Mutations in a nanobody directed at a Thalassotalea S4 domain protein

The target was an RNA-binding S4 domain-containing protein from Thalassotalea.

Target sequence: MTIEIEVSSQPIELYKLLKIANLVSGGGEAKIVITEGYVYLNGEPEFQKRKKIFHQDIVQFNGEEIQLICFQAPSSPQKKKKLIGEHSTSKPSNSMQIKGGRKKISL

Starting nanobody, numbered sequentially along the chain: DVQLVESGGGLVQAGGSLGLSCAASGTIASLNSMGWYRQAPGKQREMVATSYSVGSTEYADSAKGRFTISRDNAKNTVYLQMNSLKPEDTAVYYCNYREFRPVRPGGDYWGQGTQVTVSS

Here is the predicted structure of the unmutated complex.
Amino acid sequence: MTIEIEVSSQPIELYKLLKIANLVSGGGEAKIVITEGYVYLNGEPEFQKRKKIFHQDIVQFNGEEIQLICFQAPSSPQKKKKLIGEHSTSKPSNSMQIKGGRKKISL
Amino acid sequence: DVQLVESGGGLVQAGGSLGLSCAASGTIASLNSMGWYRQAPGKQREMVATSYSVGSTEYADSAKGRFTISRDNAKNTVYLQMNSLKPEDTAVYYCNYREFRPVRPGGDYWGQGTQVTVSS
């Protein structure tokens, strides 16, 4: 089951996403599990704790699958394909949203 | 499948020292953490010190310079040496073992806790 986590800005760093999702007890643990290759980004092991995570990226760890959801344009270039033409559009939304039937982590 | 046996604790005067130990038995994962959390009455449980199987350690700010965590991997045992104890260190101390797995969920195991009381 994929849990959607909605944030107000992108990208966010991988270790912060693990903390927001409550998959680790803190940043030190996040660093260890990432550098040991236990965290997957879009199906591949990711080793850099500060890896930038964008809208719709999927992270897998600890038997959980989470998808980042962000409706704001990225603050930095996305290296993957599919840059949506809305990059010049900035939405002034800072709210975290709760989607019906899905979990959203409030900070 | 992992059992934790804690020992140590007790009553000590301010400025004194106390040692805690926690032995894990059962099937021990290669990537794990072992450490100590504490909870004082009316407060949330907080991390004190954590030792990772890869060799790194982590300390809460309140513990730095006074507490030392050490690990015997052959015995799967973690030790917490607490020096220069203060009344605010009074709490129930819990051993924690967390295991990690690449695909499946790991585990999170807790000891029953041991009381540490520091009198002024």

All structures and binding outcomes described here are computational predictions, and none was measured.

1. G106I, in the nanobody's CDR3, ranked far worse than the starting design. The backbone of G106 had formed a hydrogen bond with target N62, and the candidate could not be placed reliably on the target. A branched side chain may have crowded the loop or restricted a conformation available to glycine.

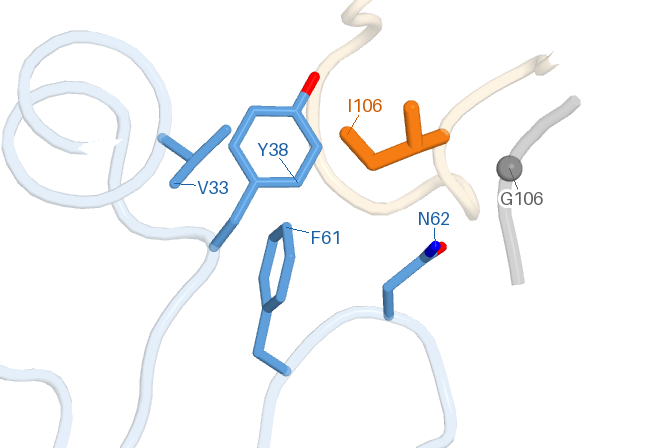
G106I near target V33, Y38, F61 and N62, with the old side chain in gray, the new one in orange and target residues in blue. Each close-up shows one of several predicted models, with close polar atoms joined by dashes; some don't hold up in repeat predictions, and the text doesn't count them.

2. Combining Y52D and S56P in CDR2 with R98P in CDR3 gave a large predicted loss. Y52 had rested against target E29 and I32 and hydrogen-bonded to the E29 backbone, S56 had grazed I32, and R98 had formed a salt bridge with E29. No dependable binding mode emerged. Aspartate may have repelled E29 and the prolines may have distorted the loops, but their effects could not be separated.

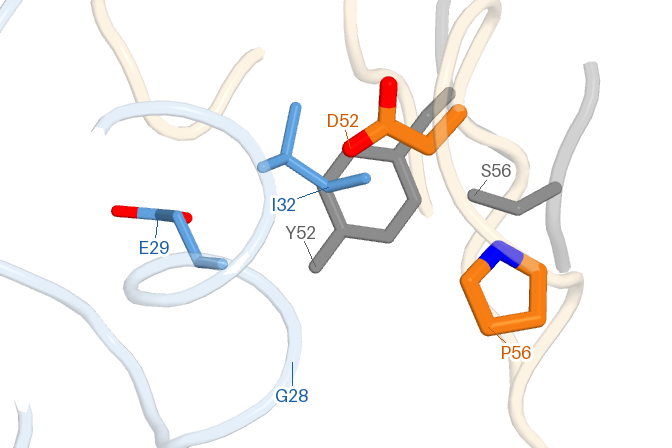
Y52D and S56P, overlaid on the earlier pose, near target G28, E29 and I32.

3. R98S ranked worse. The salt bridge to target E29 disappeared and the nanobody shifted, with S98 hydrogen-bonding to target R102 and K104. Framework residues Y37 and N96 also reached target K104, and R45 met target S106, while Y52 lost its bond to the E29 backbone. The new contacts apparently did not compensate for those given up.

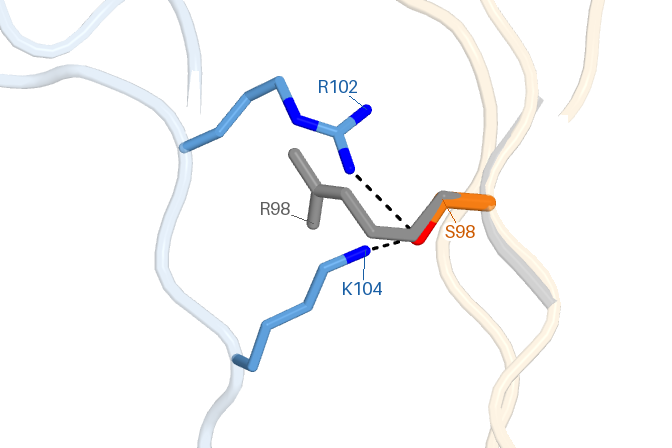
R98S near target R102 and K104, with the old binder overlaid on the new pose.

4. The predicted effect of V54L, in CDR2, was strongly negative. Valine had sat against I32 and E36 on a target helix, whereas the leucine candidate had no well-defined placement. Both side chains are hydrophobic, which suggested a limit on size or shape.

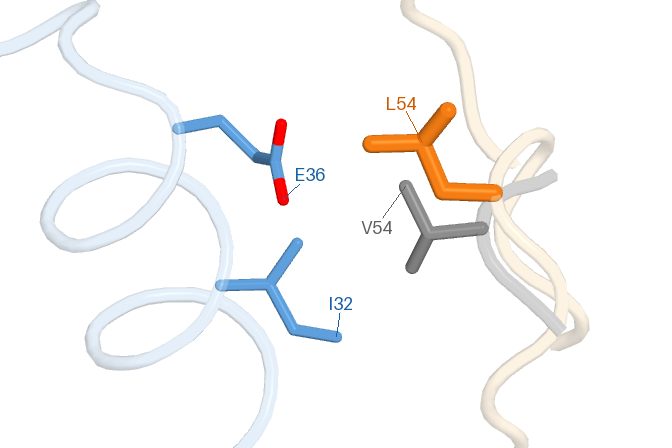
V54L beside target I32 and E36.

5. The candidate carrying L31F, R98Q and P102D was a much poorer predicted binder. L31, in CDR1, had contacted target E36 and Y38, and the nanobody's P102 had also leaned on Y38. The mutations enlarged one nonpolar contact, put a charge at the other and removed the charge that paired with target E29. The modelled complex was unreliable, and no single cause could be assigned.

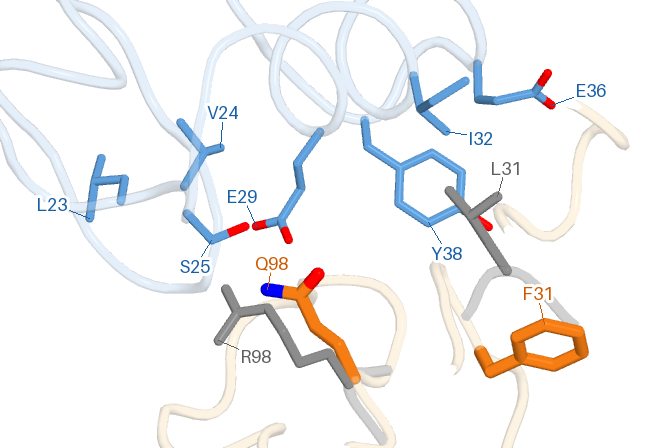
L31F and R98Q, overlaid on the earlier pose, near target S25, E29, E36 and Y38.

6. G106Q produced a large predicted loss. As with isoleucine, the model could not settle on a complex, so the fate of the backbone bond to target N62 was unknown. Similar results for polar and nonpolar replacements pointed to glycine's small size or flexibility.

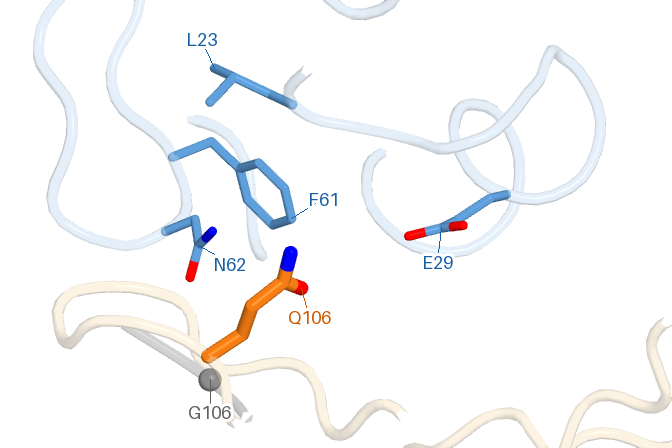
G106Q near target L23, E29, F61 and N62.

7. F100M, in CDR3, ranked far worse. The phenylalanine ring had nestled among target E29, V33, Y38 and F61, and no credible pose was found with methionine. A flexible chain probably filled this largely hydrophobic site less well than a flat aromatic ring.

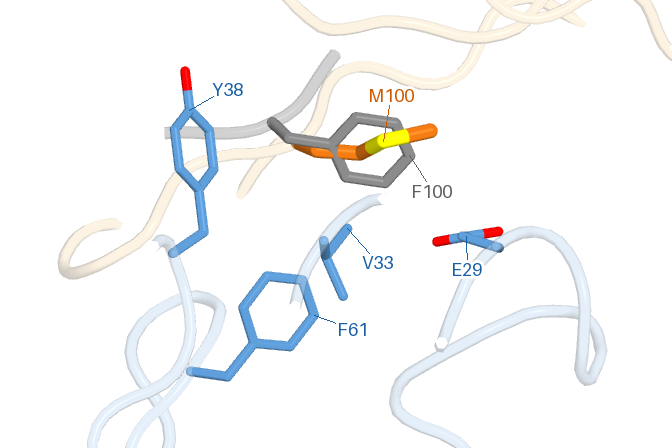
F100M among target E29, V33, Y38 and F61.

8. Together, Y52R, V54K and R104S had a strongly negative predicted effect. Y52 and V54 had covered target I32 between E29 and E36, while the nanobody's R104 had only brushed target N62 and G63. The candidate's position was uncertain. Positive charges might seem suited to the two glutamates, but may have been poor substitutes for the nonpolar contact with I32.

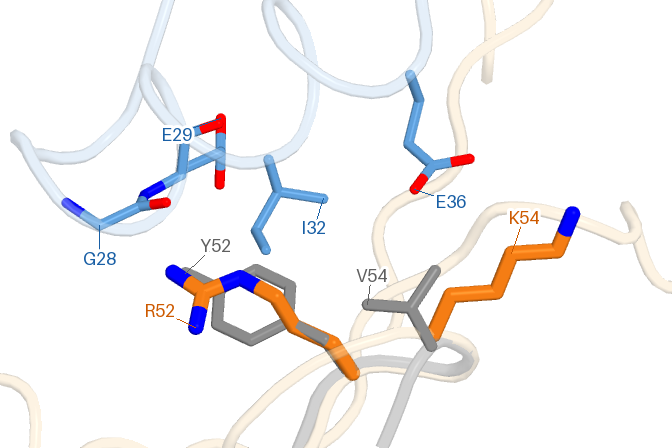
Y52R and V54K, overlaid on the earlier pose, near target G28, E29, I32 and E36.

9. V54F gave a much poorer predicted binder. The valine's contacts with target I32 and E36 gave way to a complex that could not be modelled with confidence. Like the leucine result, this suggested little spare room against the helix.

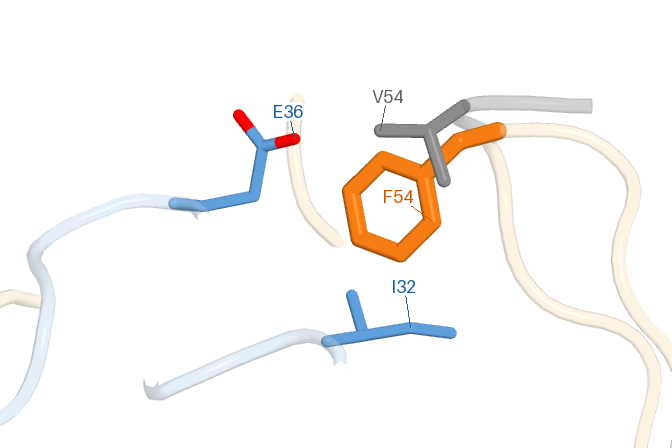
V54F beside target I32 and E36.

10. L31K, F100R and P105S together ranked far worse. L31 and F100 had flanked target Y38, and P105 had lain against target N62 and G63. No trustworthy pose remained. Burying charged groups in place of hydrophobic ones was a plausible cause, although none of these mutations was tested alone.

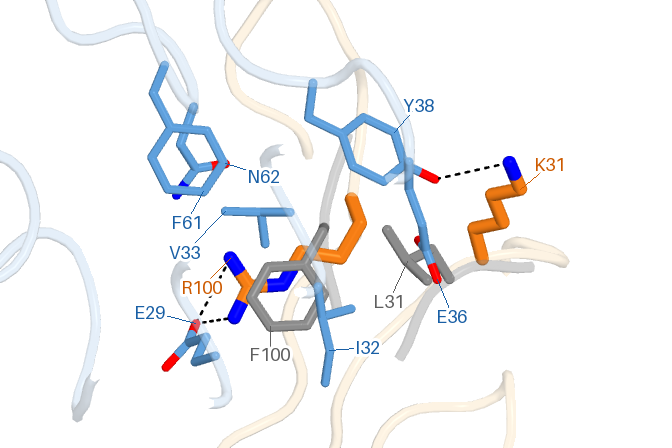
F100R and L31K near target E29, V33, E36, Y38 and F61.

11. R98Y yielded a predicted gain and became the best design so far. The pose shifted, and Y98 exchanged the salt bridge with target E29 for a hydrogen bond to target N62 and contact with target R102. Y52 now bonded to the side chain of E29 instead of its backbone, while V103 formed a backbone bond with target Y38 and lay against target Y40. The salt bridge was thus dispensable here, perhaps because tyrosine supported a more favorable arrangement than serine had.

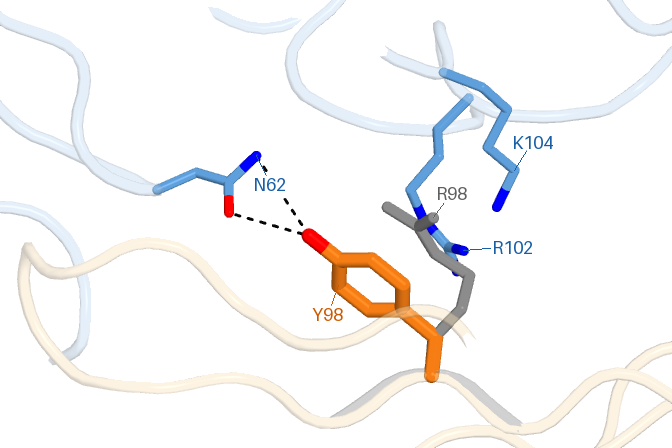
R98Y near target N62, R102 and K104, with the old binder overlaid on the new pose.

12. Adding R101H in CDR3 ranked better still, and the mutation was carried forward. R101 had made only slight contact with target Y38, whereas H101 hydrogen-bonded through its backbone to target N62. The nanobody's P102 and R104 gained backbone bonds to target N62 and G63, respectively, and L31 reached target V33. V103 lost its contacts with target Y38, Y40 and N62. The benefit seemed to come from realigning the CDR3 backbone along the target loop.

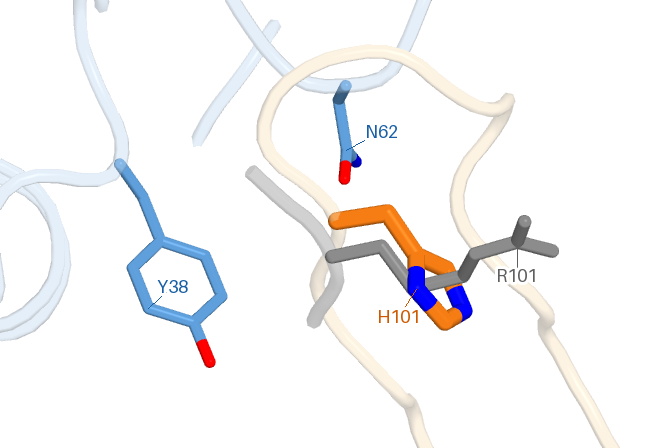
R101H near target Y38 and N62.

13. L31I, Y52K and R104V caused a large predicted loss relative to the best design so far. L31 had contacted target V33, E36 and Y38, Y52 had engaged E29 and I32, and the backbone of the nanobody's R104 had bonded to G63. The candidate could not be positioned reliably. Losing the tyrosine ring may have contributed, as in the other combinations that replaced it.

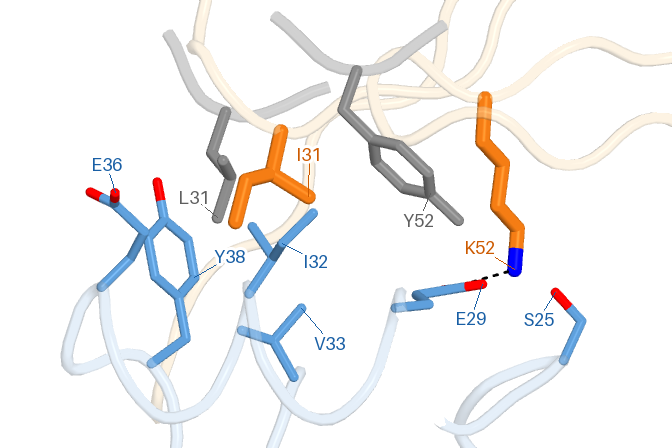
L31I and Y52K near target E29, I32, V33, E36 and Y38.

14. The predicted effect of S56E, Y98R and V103T was positive, making this candidate the best design so far. Where serine had only grazed target I32, E56 lay against it and formed a salt bridge with target K31. The restored R98 paired with target E29 again, in place of tyrosine's contacts with target N62 and R102, and Y52 returned to the E29 backbone. T103 kept only a light contact with target G63, where valine had made a backbone bond. Complementary charges on the helix offered a likely explanation, but no mutation could be credited individually.

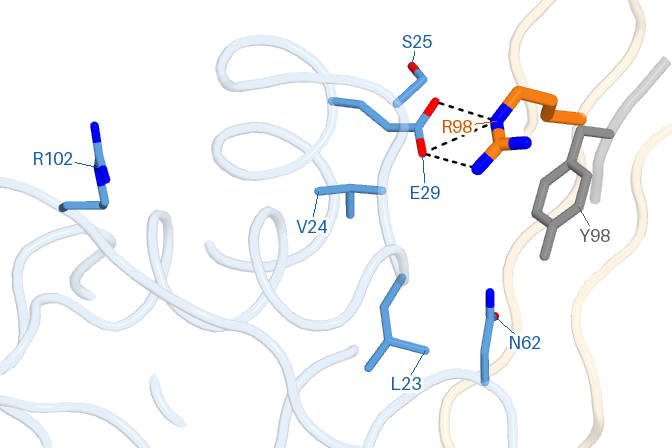
Y98R near target S25, E29, N62 and R102.

15. F100Y ranked about the same as the best design so far and was not kept. Tyrosine preserved the ring's contacts with target E29, V33, Y38 and F61 and added a hydrogen bond to E29. E58 reached target G28, while R98 gained a bond to target S25 but lost its close fit against E29. The aromatic ring appeared to matter more than the added hydroxyl.

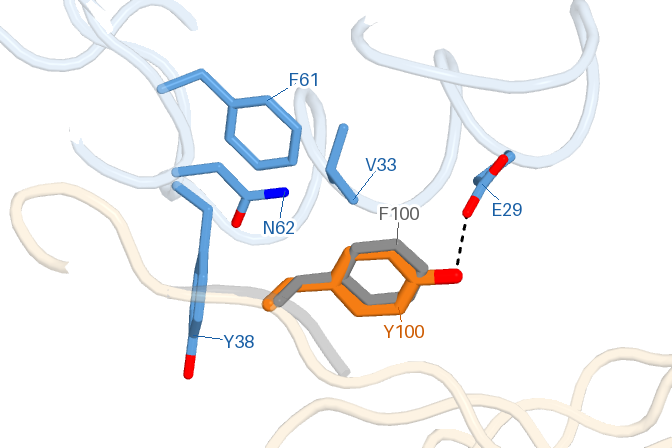
F100Y among target E29, V33, Y38, F61 and N62.

16. R98H, P105N and G106N gave a much poorer predicted binder. R98 had supplied the salt bridge to target E29, while P105 and G106 had lain at the edge of the interface near target N62. No convincing pose was obtained. The result matched the earlier glycine replacements, though the other mutations may also have contributed.

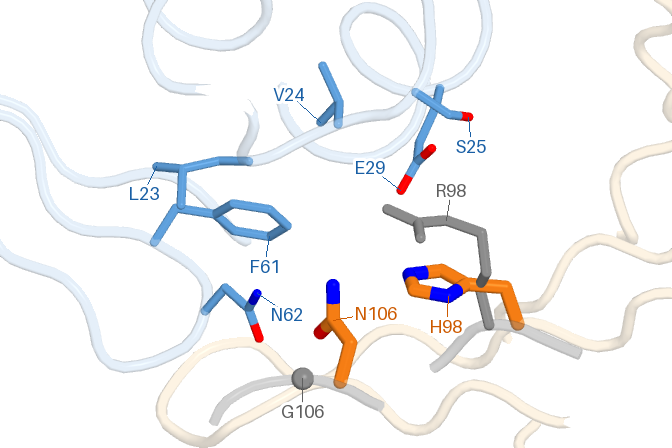
R98H and G106N near target S25, E29, F61 and N62.

The best design overall was candidate 14, which carried S56E, R101H and V103T, with position 98 back to its original arginine. It ranked far better than the starting design, and its interface was predicted with confidence.

Final sequence: DVQLVESGGGLVQAGGSLGLSCAASGTIASLNSMGWYRQAPGKQREMVATSYSVGETEYADSAKGRFTISRDNAKNTVYLQMNSLKPEDTAVYYCNYREFHPTRPGGDYWGQGTQVTVSS

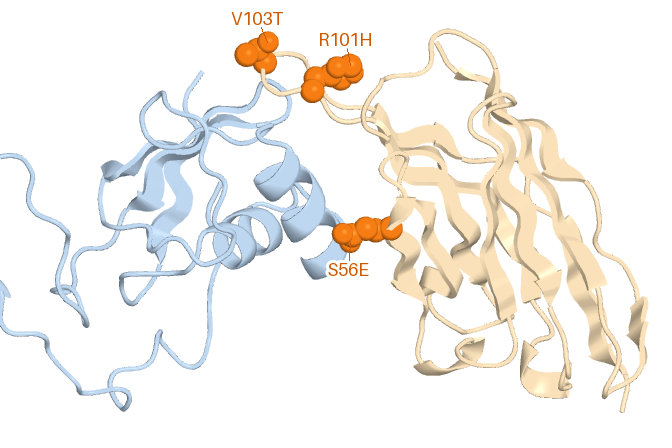
The final complex, with the target in pale blue, the nanobody in pale orange and side chains that differ from the start as orange spheres.

The predictions favored a binder with a closely fitted hydrophobic core. This comprised an aromatic ring at position 100, phenylalanine or tyrosine, among target V33, Y38 and F61, and a compact valine at 54 against target I32 and E36. L31 and Y52 completed that surface, although they were only ever changed in combinations. Around the core, the best design paired E56 with target K31 and R98 with target E29, and tyrosine was also workable at 98 in a shifted pose. In CDR3, the predictions favored histidine at 101, with the backbones of residues 101, 102 and 104 bonding to target N62 and G63, and glycine at 106. They disfavored larger residues at 54, nonaromatic residues at 100, serine at 98, replacement of G106, and combinations that put charges in place of L31, Y52 or V54.